The starting design is a 126-residue nanobody, and its target is an Aureimonas (S)-ureidoglycine aminohydrolase cupin domain-containing protein, possibly just one domain of it. All structures and binding outcomes here are computed, and none has been measured.

Target: MTMPIFNISDDIDLTPAMPAQGREGGSYRRQIWQDSTENGTIIAVWKAESGIYNYPGRDLEETFVVVEGEAIYSQADETPVTIGPGTIVSIAKGVPSRLEILSPFRKLATVIPKP

Starting design: QVQLVESGGGLVQAGGSLRLSCAVSGRVSAWAQFGWFRQAPGKEREFVATINEILMEILYADSVKGRFTISRDTAKNMVFLQMNSLKIEDTALYYCAVGRRSTGDYRLREEDVDYWGQGTQVTVSS

This is the structural model for those sequences.
Amino acid sequence: MTMPIFNISDDIDLTPAMPAQGREGGSYRRQIWQDSTENGTIIAVWKAESGIYNYPGRDLEETFVVVEGEAIYSQADETPVTIGPGTIVSIAKGVPSRLEILSPFRKLATVIPKP
Amino acid sequence: QVQLVESGGGLVQAGGSLRLSCAVSGRVSAWAQFGWFRQAPGKEREFVATINEILMEILYADSVKGRFTISRDTAKNMVFLQMNSLKIEDTALYYCAVGRRSTGDYRLREEDVDYWGQGTQVTVSS
């Protein structure tokens, strides 16, 4: 019997990710778990280089906890705040967000599709 | 079973434009990663572009960035590749592909593809 055990600090390879449209830095998502259903929830560790990551309103809900690094973060038109390790953020369906990564950054995220 | 059927290929002058379409039949998950690959004669098949609409993860090969645009119409179950400023080097058989999102760098690699289309030929003349 093998337990699926992951350490959040485990090295995540960022080898040459091309920036996604609307996102300036390279990033990498290591999927930890996915519900077996067609539109099931995923849990993933996201690691990113410094840069600005703009997200439009998406057909998903996301909750993440910052585990490493600092960022300036805002949703919609709200005043940006600095977030760091231990900060928990919830993003509702359709809400745009901006994440300005200031240092090597990791978050653990649960992502739920809402198509 | 998922089936992918490409259309829109043809002969076009250098500098011109074409729009490729990929009709998707069958059930796909919200996590599906769609993409376009191409294969020129005598060469290995190469990545062109990929899209996951839910995550808004769109990537392009360096050789097409700025000239090609991938998009998806979920309501019509279609994937598109708008190709502008075409070059002779873009001549190839273009394939629509879909796979599950794997861990990593947002790329869709050939080993991650679950279903391929039959391909549509694009020929760019001087």
């Amino acid at each position: 019997m093998t337990m699926p055990i992951f350490n959040i600090s485990d090295d995540i390879d960022l080898t040459p990710a091309m920036p996604a449209q609307g996102r300036e830095g390279g990033s990498y998502r290591r999927q930890i778990w996915q519900d077996s259903t067609e539109n099931g929830t995923i849990i993933a560790v996201w690691k990113a280089e410094s840069g600005i990551y703009n997200y439009p309103g998406r057909d998903l809900e996301e909750t993440f906890v910052v585990v490493e690094g600092e960022a300036i973060y805002s949703q919609a038109d709200e005043t940006p705040v600095t977030i760091g390790p231990g900060t928990i953020v919830s993003i509702a369906k359709g809400v745009p967000s901006r994440l300005e990564i200031l240092s090597p950054f990791r978050k653990l995220a649960t992502v739920i599709p809402k198509p | 079973q998922v089936q992918l059927v490409e259309s829109g290929g043809g002969l076009v002058q250098a500098g011109g434009s074409l729009r490729l379409s990929c009709a998707v039949s069958g059930r796909v998950s919200a996590w599906a990663q769609f993409g376009w690959f191409r294969q020129a004669p005598g060469k290995e098949r190469e990545f062109v572009a990929t899209i996951n609409e839910i995550l808004m993860e769109i990537l392009y090969a360096d050789s097409v960035k700025g000239r090609f645009t991938i998009s998806r119409d979920t309501a019509k179950n279609m994937v598109f590749l708008q190709m502008n400023s075409l070059k002779i080097e873009d001549t190839a058989l273009y394939y629509c592909a879909v796979g599950r999102r794997s861990t990593g760098d947002y790329r869709l690699r050939e080993e991650d593809v679950d279903y391929w289309g039959q391909g549509t030929q694009v020929t760019v003349s001087s």

Numbering is sequential along each chain, with no antibody scheme. In CDR1, the binder's Trp31 rests against target Ile42, Val111 and Pro113. In CDR2, Ile54 meets target Leu60, and Glu57 forms a salt bridge with target Arg29. In CDR3, Gly104 pairs with the backbone of that same arginine. Each design below modifies the best one so far, called the parent.

## Design 1: M56K, S102T, T103D

Claim: the M56K, S102T, T103D variant is a better predicted binder than the starting design. Agree or disagree?

Result: Agree, it is predicted to bind better and becomes the parent. Lys56 keeps methionine's contacts with target Pro56 and Arg58 and adds a backbone hydrogen bond to target Arg23. Where Thr103 only grazed the target, Asp103 lies against its Arg30 and Gln31 and hydrogen-bonds to the Gln31 backbone. Position 102 makes no lasting contact in this comparison. A negative charge plausibly suits the arginine-rich strand, but no single mutation can be credited.

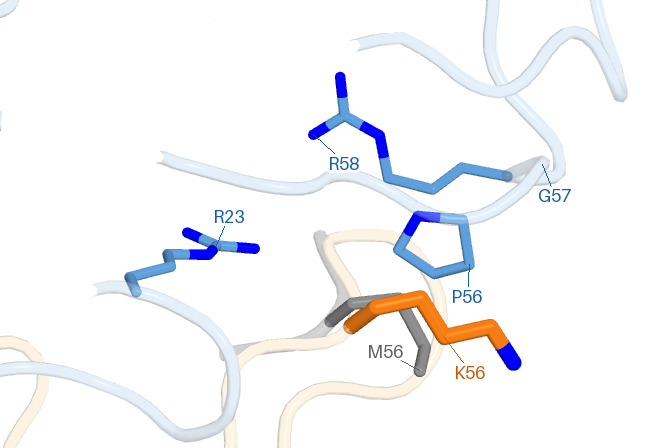
M56K beside target Arg23, Pro56 and Arg58, with the old side chain gray, the new one orange and target residues blue. Here and below, any dashes link polar atoms that lie close in one sampled model; a bond that most other predictions lack is treated as absent in the text.

## Design 2: I54L

Should I prioritize I54L when choosing which binders to make?

Result: Yes, predicted binding rises, and this is the new parent. Like isoleucine, Leu54 touches target Asp59 and Leu60, but it trades Pro115 for Pro113, while the binder's Ala30 picks up Pro115. Leucine branches farther from the backbone, which may fit this largely nonpolar patch better.

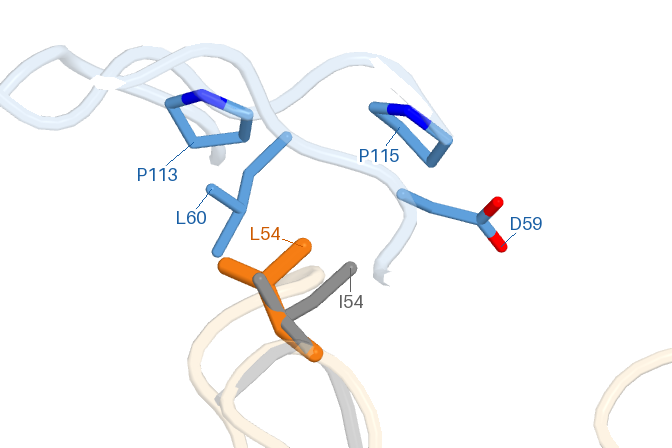
I54L with target Asp59, Leu60, Pro113 and Pro115.

## Design 3: L54I, R100Q, D103T

A basic question: what do L54I, R100Q and D103T together do to predicted affinity?

Result: They reduce it, so the parent stays. Ile54 loses target Leu60, and Thr103 gives up the aspartate's contacts with target Arg30 and Gln31. Neither arginine nor glutamine at 100 engages the target consistently. The two reversions are likely causes, though R100Q is not tested separately.

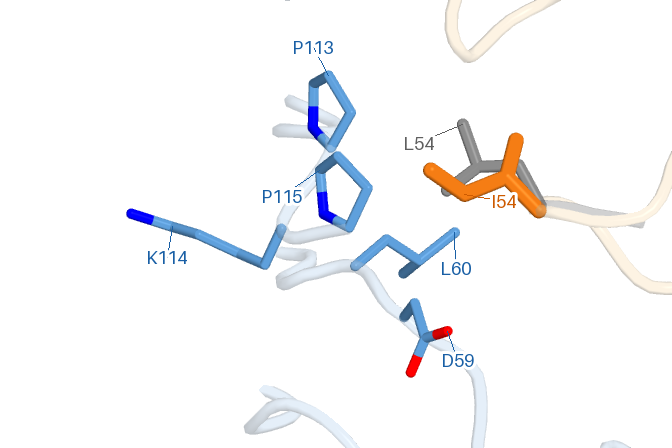
L54I with target Asp59, Leu60, Pro113 and Pro115.

## Design 4: T102I, D103R

Do T102I and D103R bring about stronger predicted binding than the parent's?

Result: No, modelled binding weakens sharply. In the parent's model, Thr102 hydrogen-bonds to target Arg29 and Gln31, and Asp103 sits against target Arg30 and Gln31. Both replacements merely brush target Arg29. Isoleucine has no hydroxyl to offer, and arginine brings positive charge to a positive strand, so either could contribute.

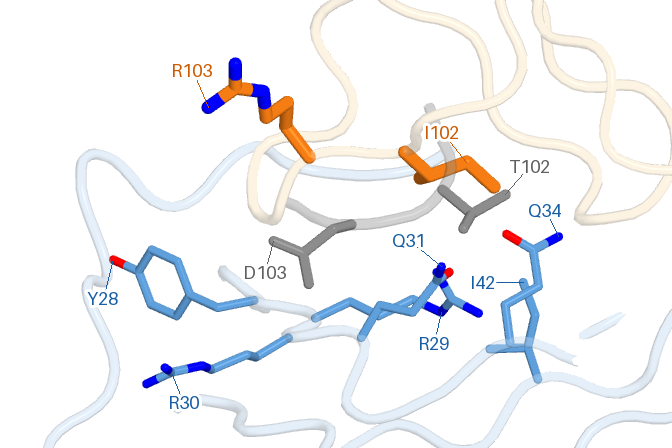
T102I and D103R with target Arg29, Arg30 and Gln31.

## Design 5: W31L

Claim: the W31L variant is a better predicted binder than the parent. Agree or disagree?

Result: Disagree; it is predicted to bind far worse. Trp31 spans target Asn39, Ile42, Val111 and Pro113 and hydrogen-bonds to the target's Gly40 backbone. Leu31 reaches only Ile42, and the neighboring Ser29 and Ala30 also lose contacts. The site appears to need tryptophan's broad ring and its NH donor.

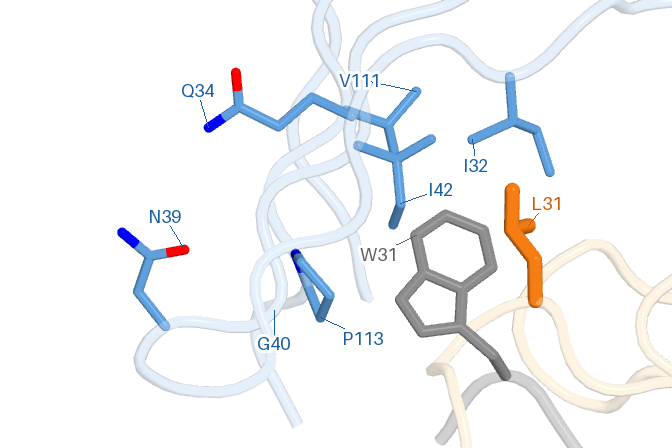
W31L with target Asn39, Gly40, Ile42, Val111 and Pro113.

## Design 6: L54K, D105R

Should the L54K, D105R variant be high on my list to make?

Result: No, predicted binding falls steeply. In the parent, Leu54 nestles against target Asp59, Leu60 and Pro113, while Asp105 skims the surface around target Met18 and Ser27. The variant cannot be placed reliably, so its contacts are unknown. Lysine in a greasy patch and extra positive charge near the target's arginines are both possible causes.

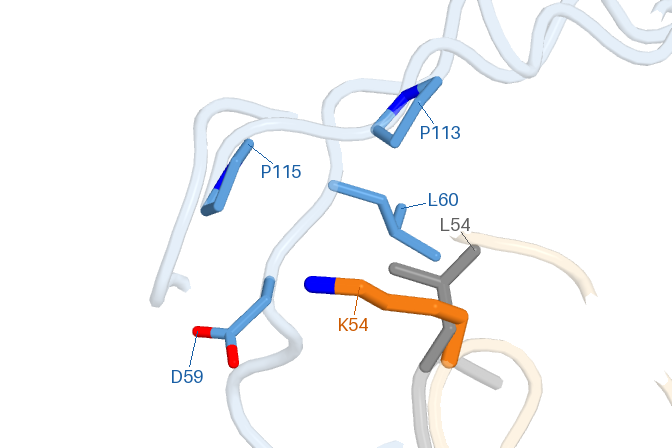
L54K with target Asp59, Leu60 and Pro113.

## Design 7: K56S, T102R

What do K56S and T102R do to predicted affinity for the target?

Result: They reduce it greatly. Ser56 preserves lysine's contacts with target Arg23, Pro56 and Arg58. Arg102, however, loses threonine's hydrogen bonds to target Arg29 and Gln31, and the binder's Glu57 loses its salt bridge to target Arg23. This suggests that the bulky cation at 102 is the larger problem, without proving it.

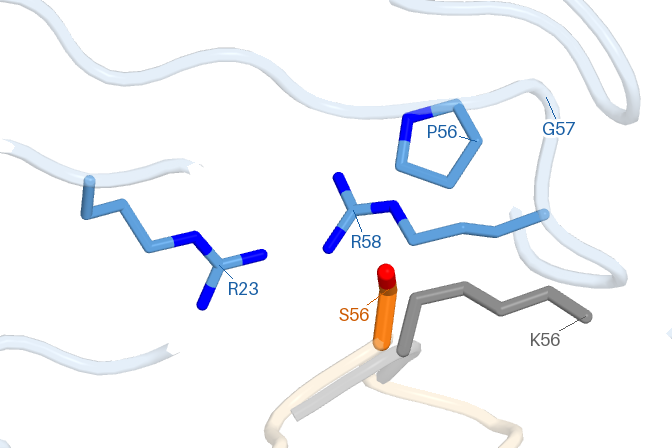
K56S with target Arg23, Pro56 and Arg58.

## Design 8: L54P

Does L54P lead to stronger predicted binding than the parent's?

Result: No, it is expected to be much weaker. Pro54 retains target Asp59 and Leu60 but misses Pro113. The binder's Leu55 loses its backbone hydrogen bond to target Arg23, and its Glu53 ends up near the like-charged target Asp59. Proline's rigid ring probably reshapes CDR2.

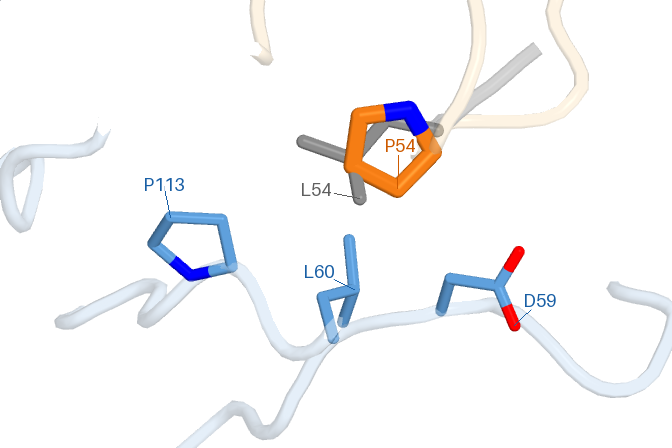
L54P with target Asp59, Leu60 and Pro113.

## Design 9: L55I

Claim: the L55I variant is a better predicted binder than the parent. Agree or disagree?

Result: Disagree; its computed binding is far worse. Leu55 hydrogen-bonds through its backbone to target Arg23, whereas Ile55 makes only glancing contacts. The binder's Lys56 also loses its bond to Arg23, and Glu57 its salt bridge to target Arg29. The loop seems sensitive to side-chain shape here, even at equal size.

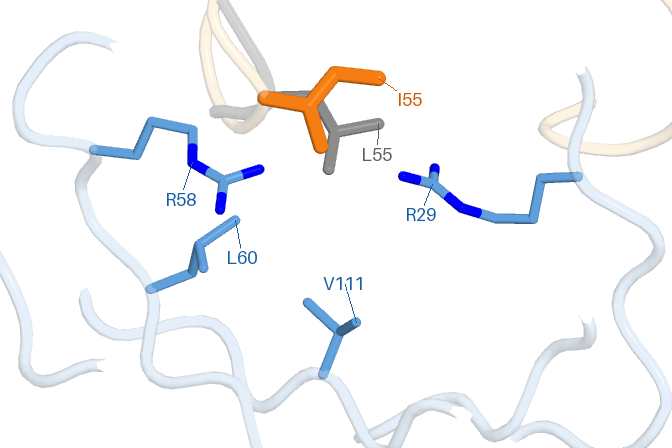
L55I with target Arg29, Arg58, Leu60 and Val111.

## Design 10: E57D

Should I prioritize E57D when choosing what to make?

Result: There is no particular reason to; predicted binding is about unchanged, and the parent stays. Glu57 forms salt bridges with target Arg23 and Arg29, while the shorter Asp57 keeps only Arg23. That pairing appears to be enough.

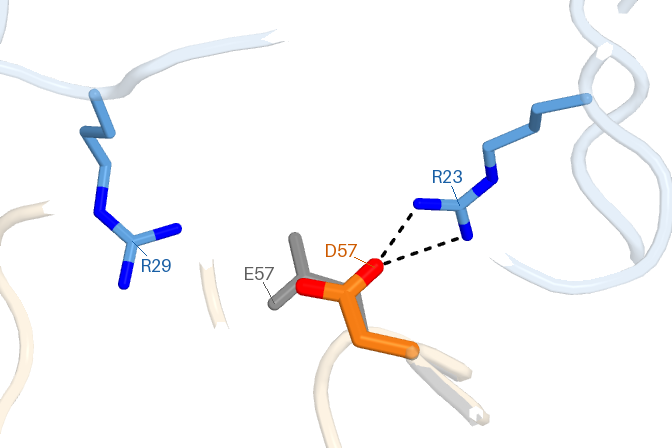
E57D with target Arg23 and Arg29.

## Design 11: D103R

What does D103R alone do to predicted affinity?

Result: It reduces it. Arg103 abandons the aspartate's hold on target Arg30 and Gln31, and the adjacent Thr102 loses its hydrogen bonds too. Repulsion from the target's arginines is a reasonable explanation. The drop is smaller than in design 4, suggesting that T102I did additional harm there.

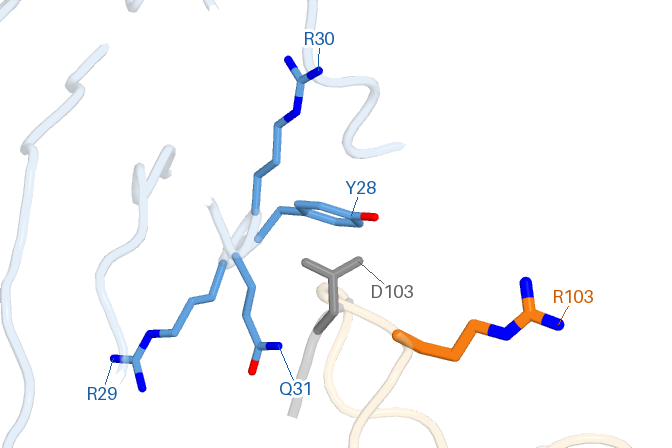
D103R with target Arg29, Arg30 and Gln31.

## Design 12: S29D, W31Y

Do S29D and W31Y strengthen predicted binding relative to the parent?

Result: No, modelled binding weakens greatly. The binder's Ser29 hydrogen-bonds with target Glu38, but Asp29 only skims target Thr37, perhaps repelled by the glutamate. Tyr31 loses tryptophan's nonpolar contacts and its bond to target Gly40, just grazing target Gln34. The blame cannot be divided between them.

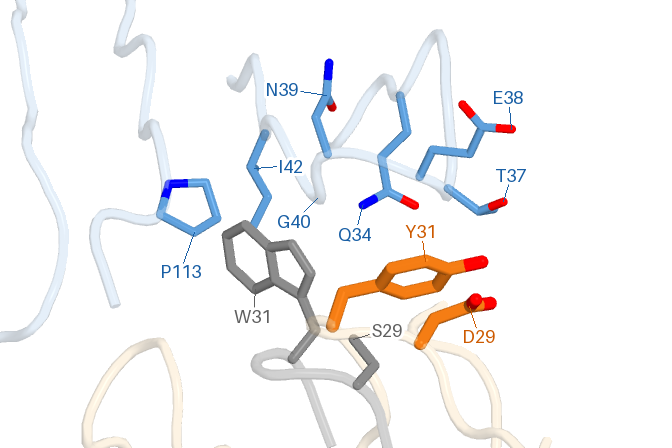
S29D and W31Y with target Glu38, Gly40, Ile42 and Pro113.

## Design 13: L55F

Claim: the L55F variant is a better predicted binder than the parent. Agree or disagree?

Result: Disagree; it is predicted to bind far worse. Leu55 holds target Arg23 through its backbone, but the phenylalanine variant yields no trustworthy arrangement, so contacts cannot explain the loss. Together with L55I, it suggests a site that fits leucine closely.

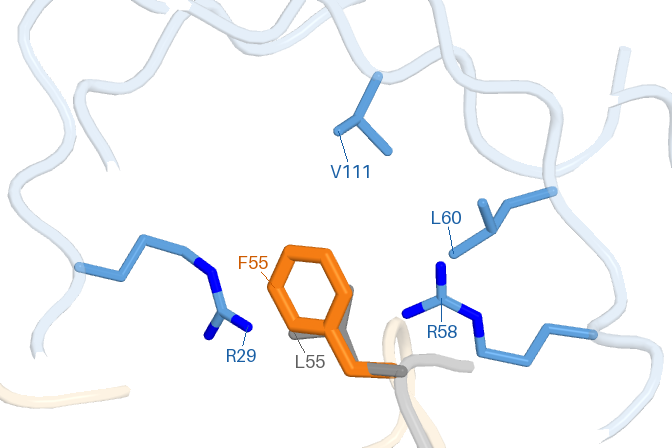
L55F with target Arg29, Arg58, Leu60 and Val111.

## Design 14: Y106I

Is Y106I worth prioritizing among the binders to make?

Result: Yes, predicted binding rises, and it becomes the parent. Tyr106 lies against target Arg29 and hydrogen-bonds to target Trp46. Ile106 instead settles against target Met18 and Ala20. This nonpolar fit apparently outweighs the lost contacts, which include the backbone bond from the binder's Thr102 to target Arg29.

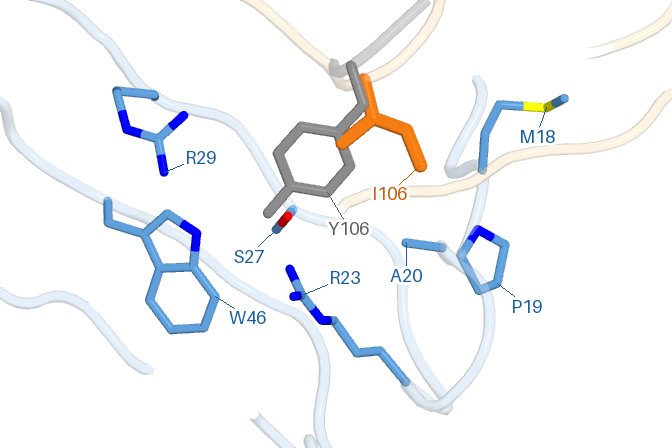
Y106I with target Met18, Ala20, Arg29 and Trp46.

## Design 15: K56Y, G104D

What do K56Y and G104D do to predicted affinity for the target?

Result: They lower it greatly. Tyr56 keeps the same target partners as lysine. Asp104 loses glycine's backbone pairing with target Arg29, and the binder's Thr102 lets go of target Gln31. Although the mutations are not separated, that close backbone approach may leave no room for a side chain at 104, even an acidic one.

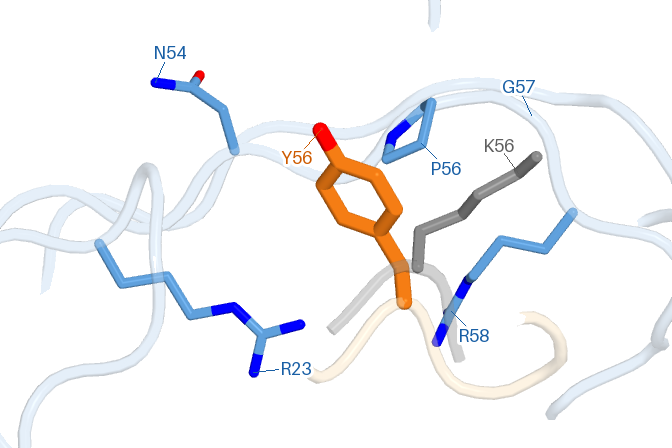
K56Y with target Arg23, Pro56 and Arg58.

## Design 16: E57D, R100I

Do E57D and R100I bring about stronger predicted binding than the parent's?

Result: Yes, stronger binding is predicted, and both are kept. Asp57 again retains the salt bridge to target Arg23 and drops the one to target Arg29. Arg100 hydrogen-bonds to target Gln34 in this parent, while Ile100 makes no persistent contact, so the contacts do not explain the gain. E57D alone was neutral in an earlier parent, which points tentatively to R100I, perhaps through removal of positive charge.

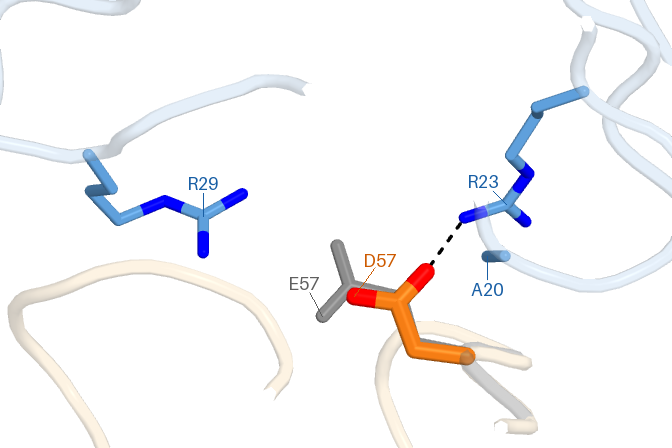
E57D with target Ala20, Arg23 and Arg29.

## What the target wants

Design 16 is the best overall, with a confidently modelled interface and far better predicted binding than the start. It carries I54L, M56K, E57D, R100I, S102T, T103D and Y106I.

Final design: QVQLVESGGGLVQAGGSLRLSCAVSGRVSAWAQFGWFRQAPGKEREFVATINELLKDILYADSVKGRFTISRDTAKNMVFLQMNSLKIEDTALYYCAVGIRTDGDIRLREEDVDYWGQGTQVTVSS

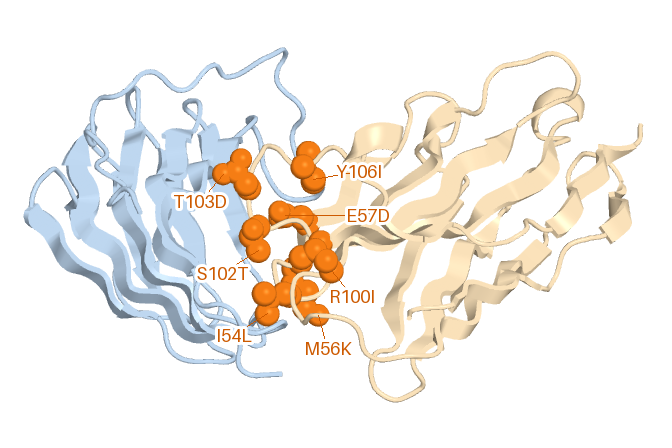
The final complex, with the target pale blue, the binder pale orange and side chains that differ from the start as orange spheres.

The predictions favor closely fitted nonpolar side chains on the binder: Trp31 against target Ile42, Val111 and Pro113, Leu54 against target Leu60 and Pro113, Leu55 beside target Arg29, and Ile106 against target Met18 and Ala20.

Along the target's strand from Arg29 to Gln31, they favor small binder residues able to hydrogen-bond: Thr102, Asp103 and Gly104. Either acid at binder position 57 pairs with target Arg23, and the binder's Ser29 suits target Glu38. Binder position 56 keeps its contacts with varied side chains, though it was never changed alone.

The predictions argue against shrinking the binder's Trp31, putting proline at 54 or reshaping Leu55. They also disfavor new arginines in CDR3, most clearly at 103, and, less certainly, a side chain at 104.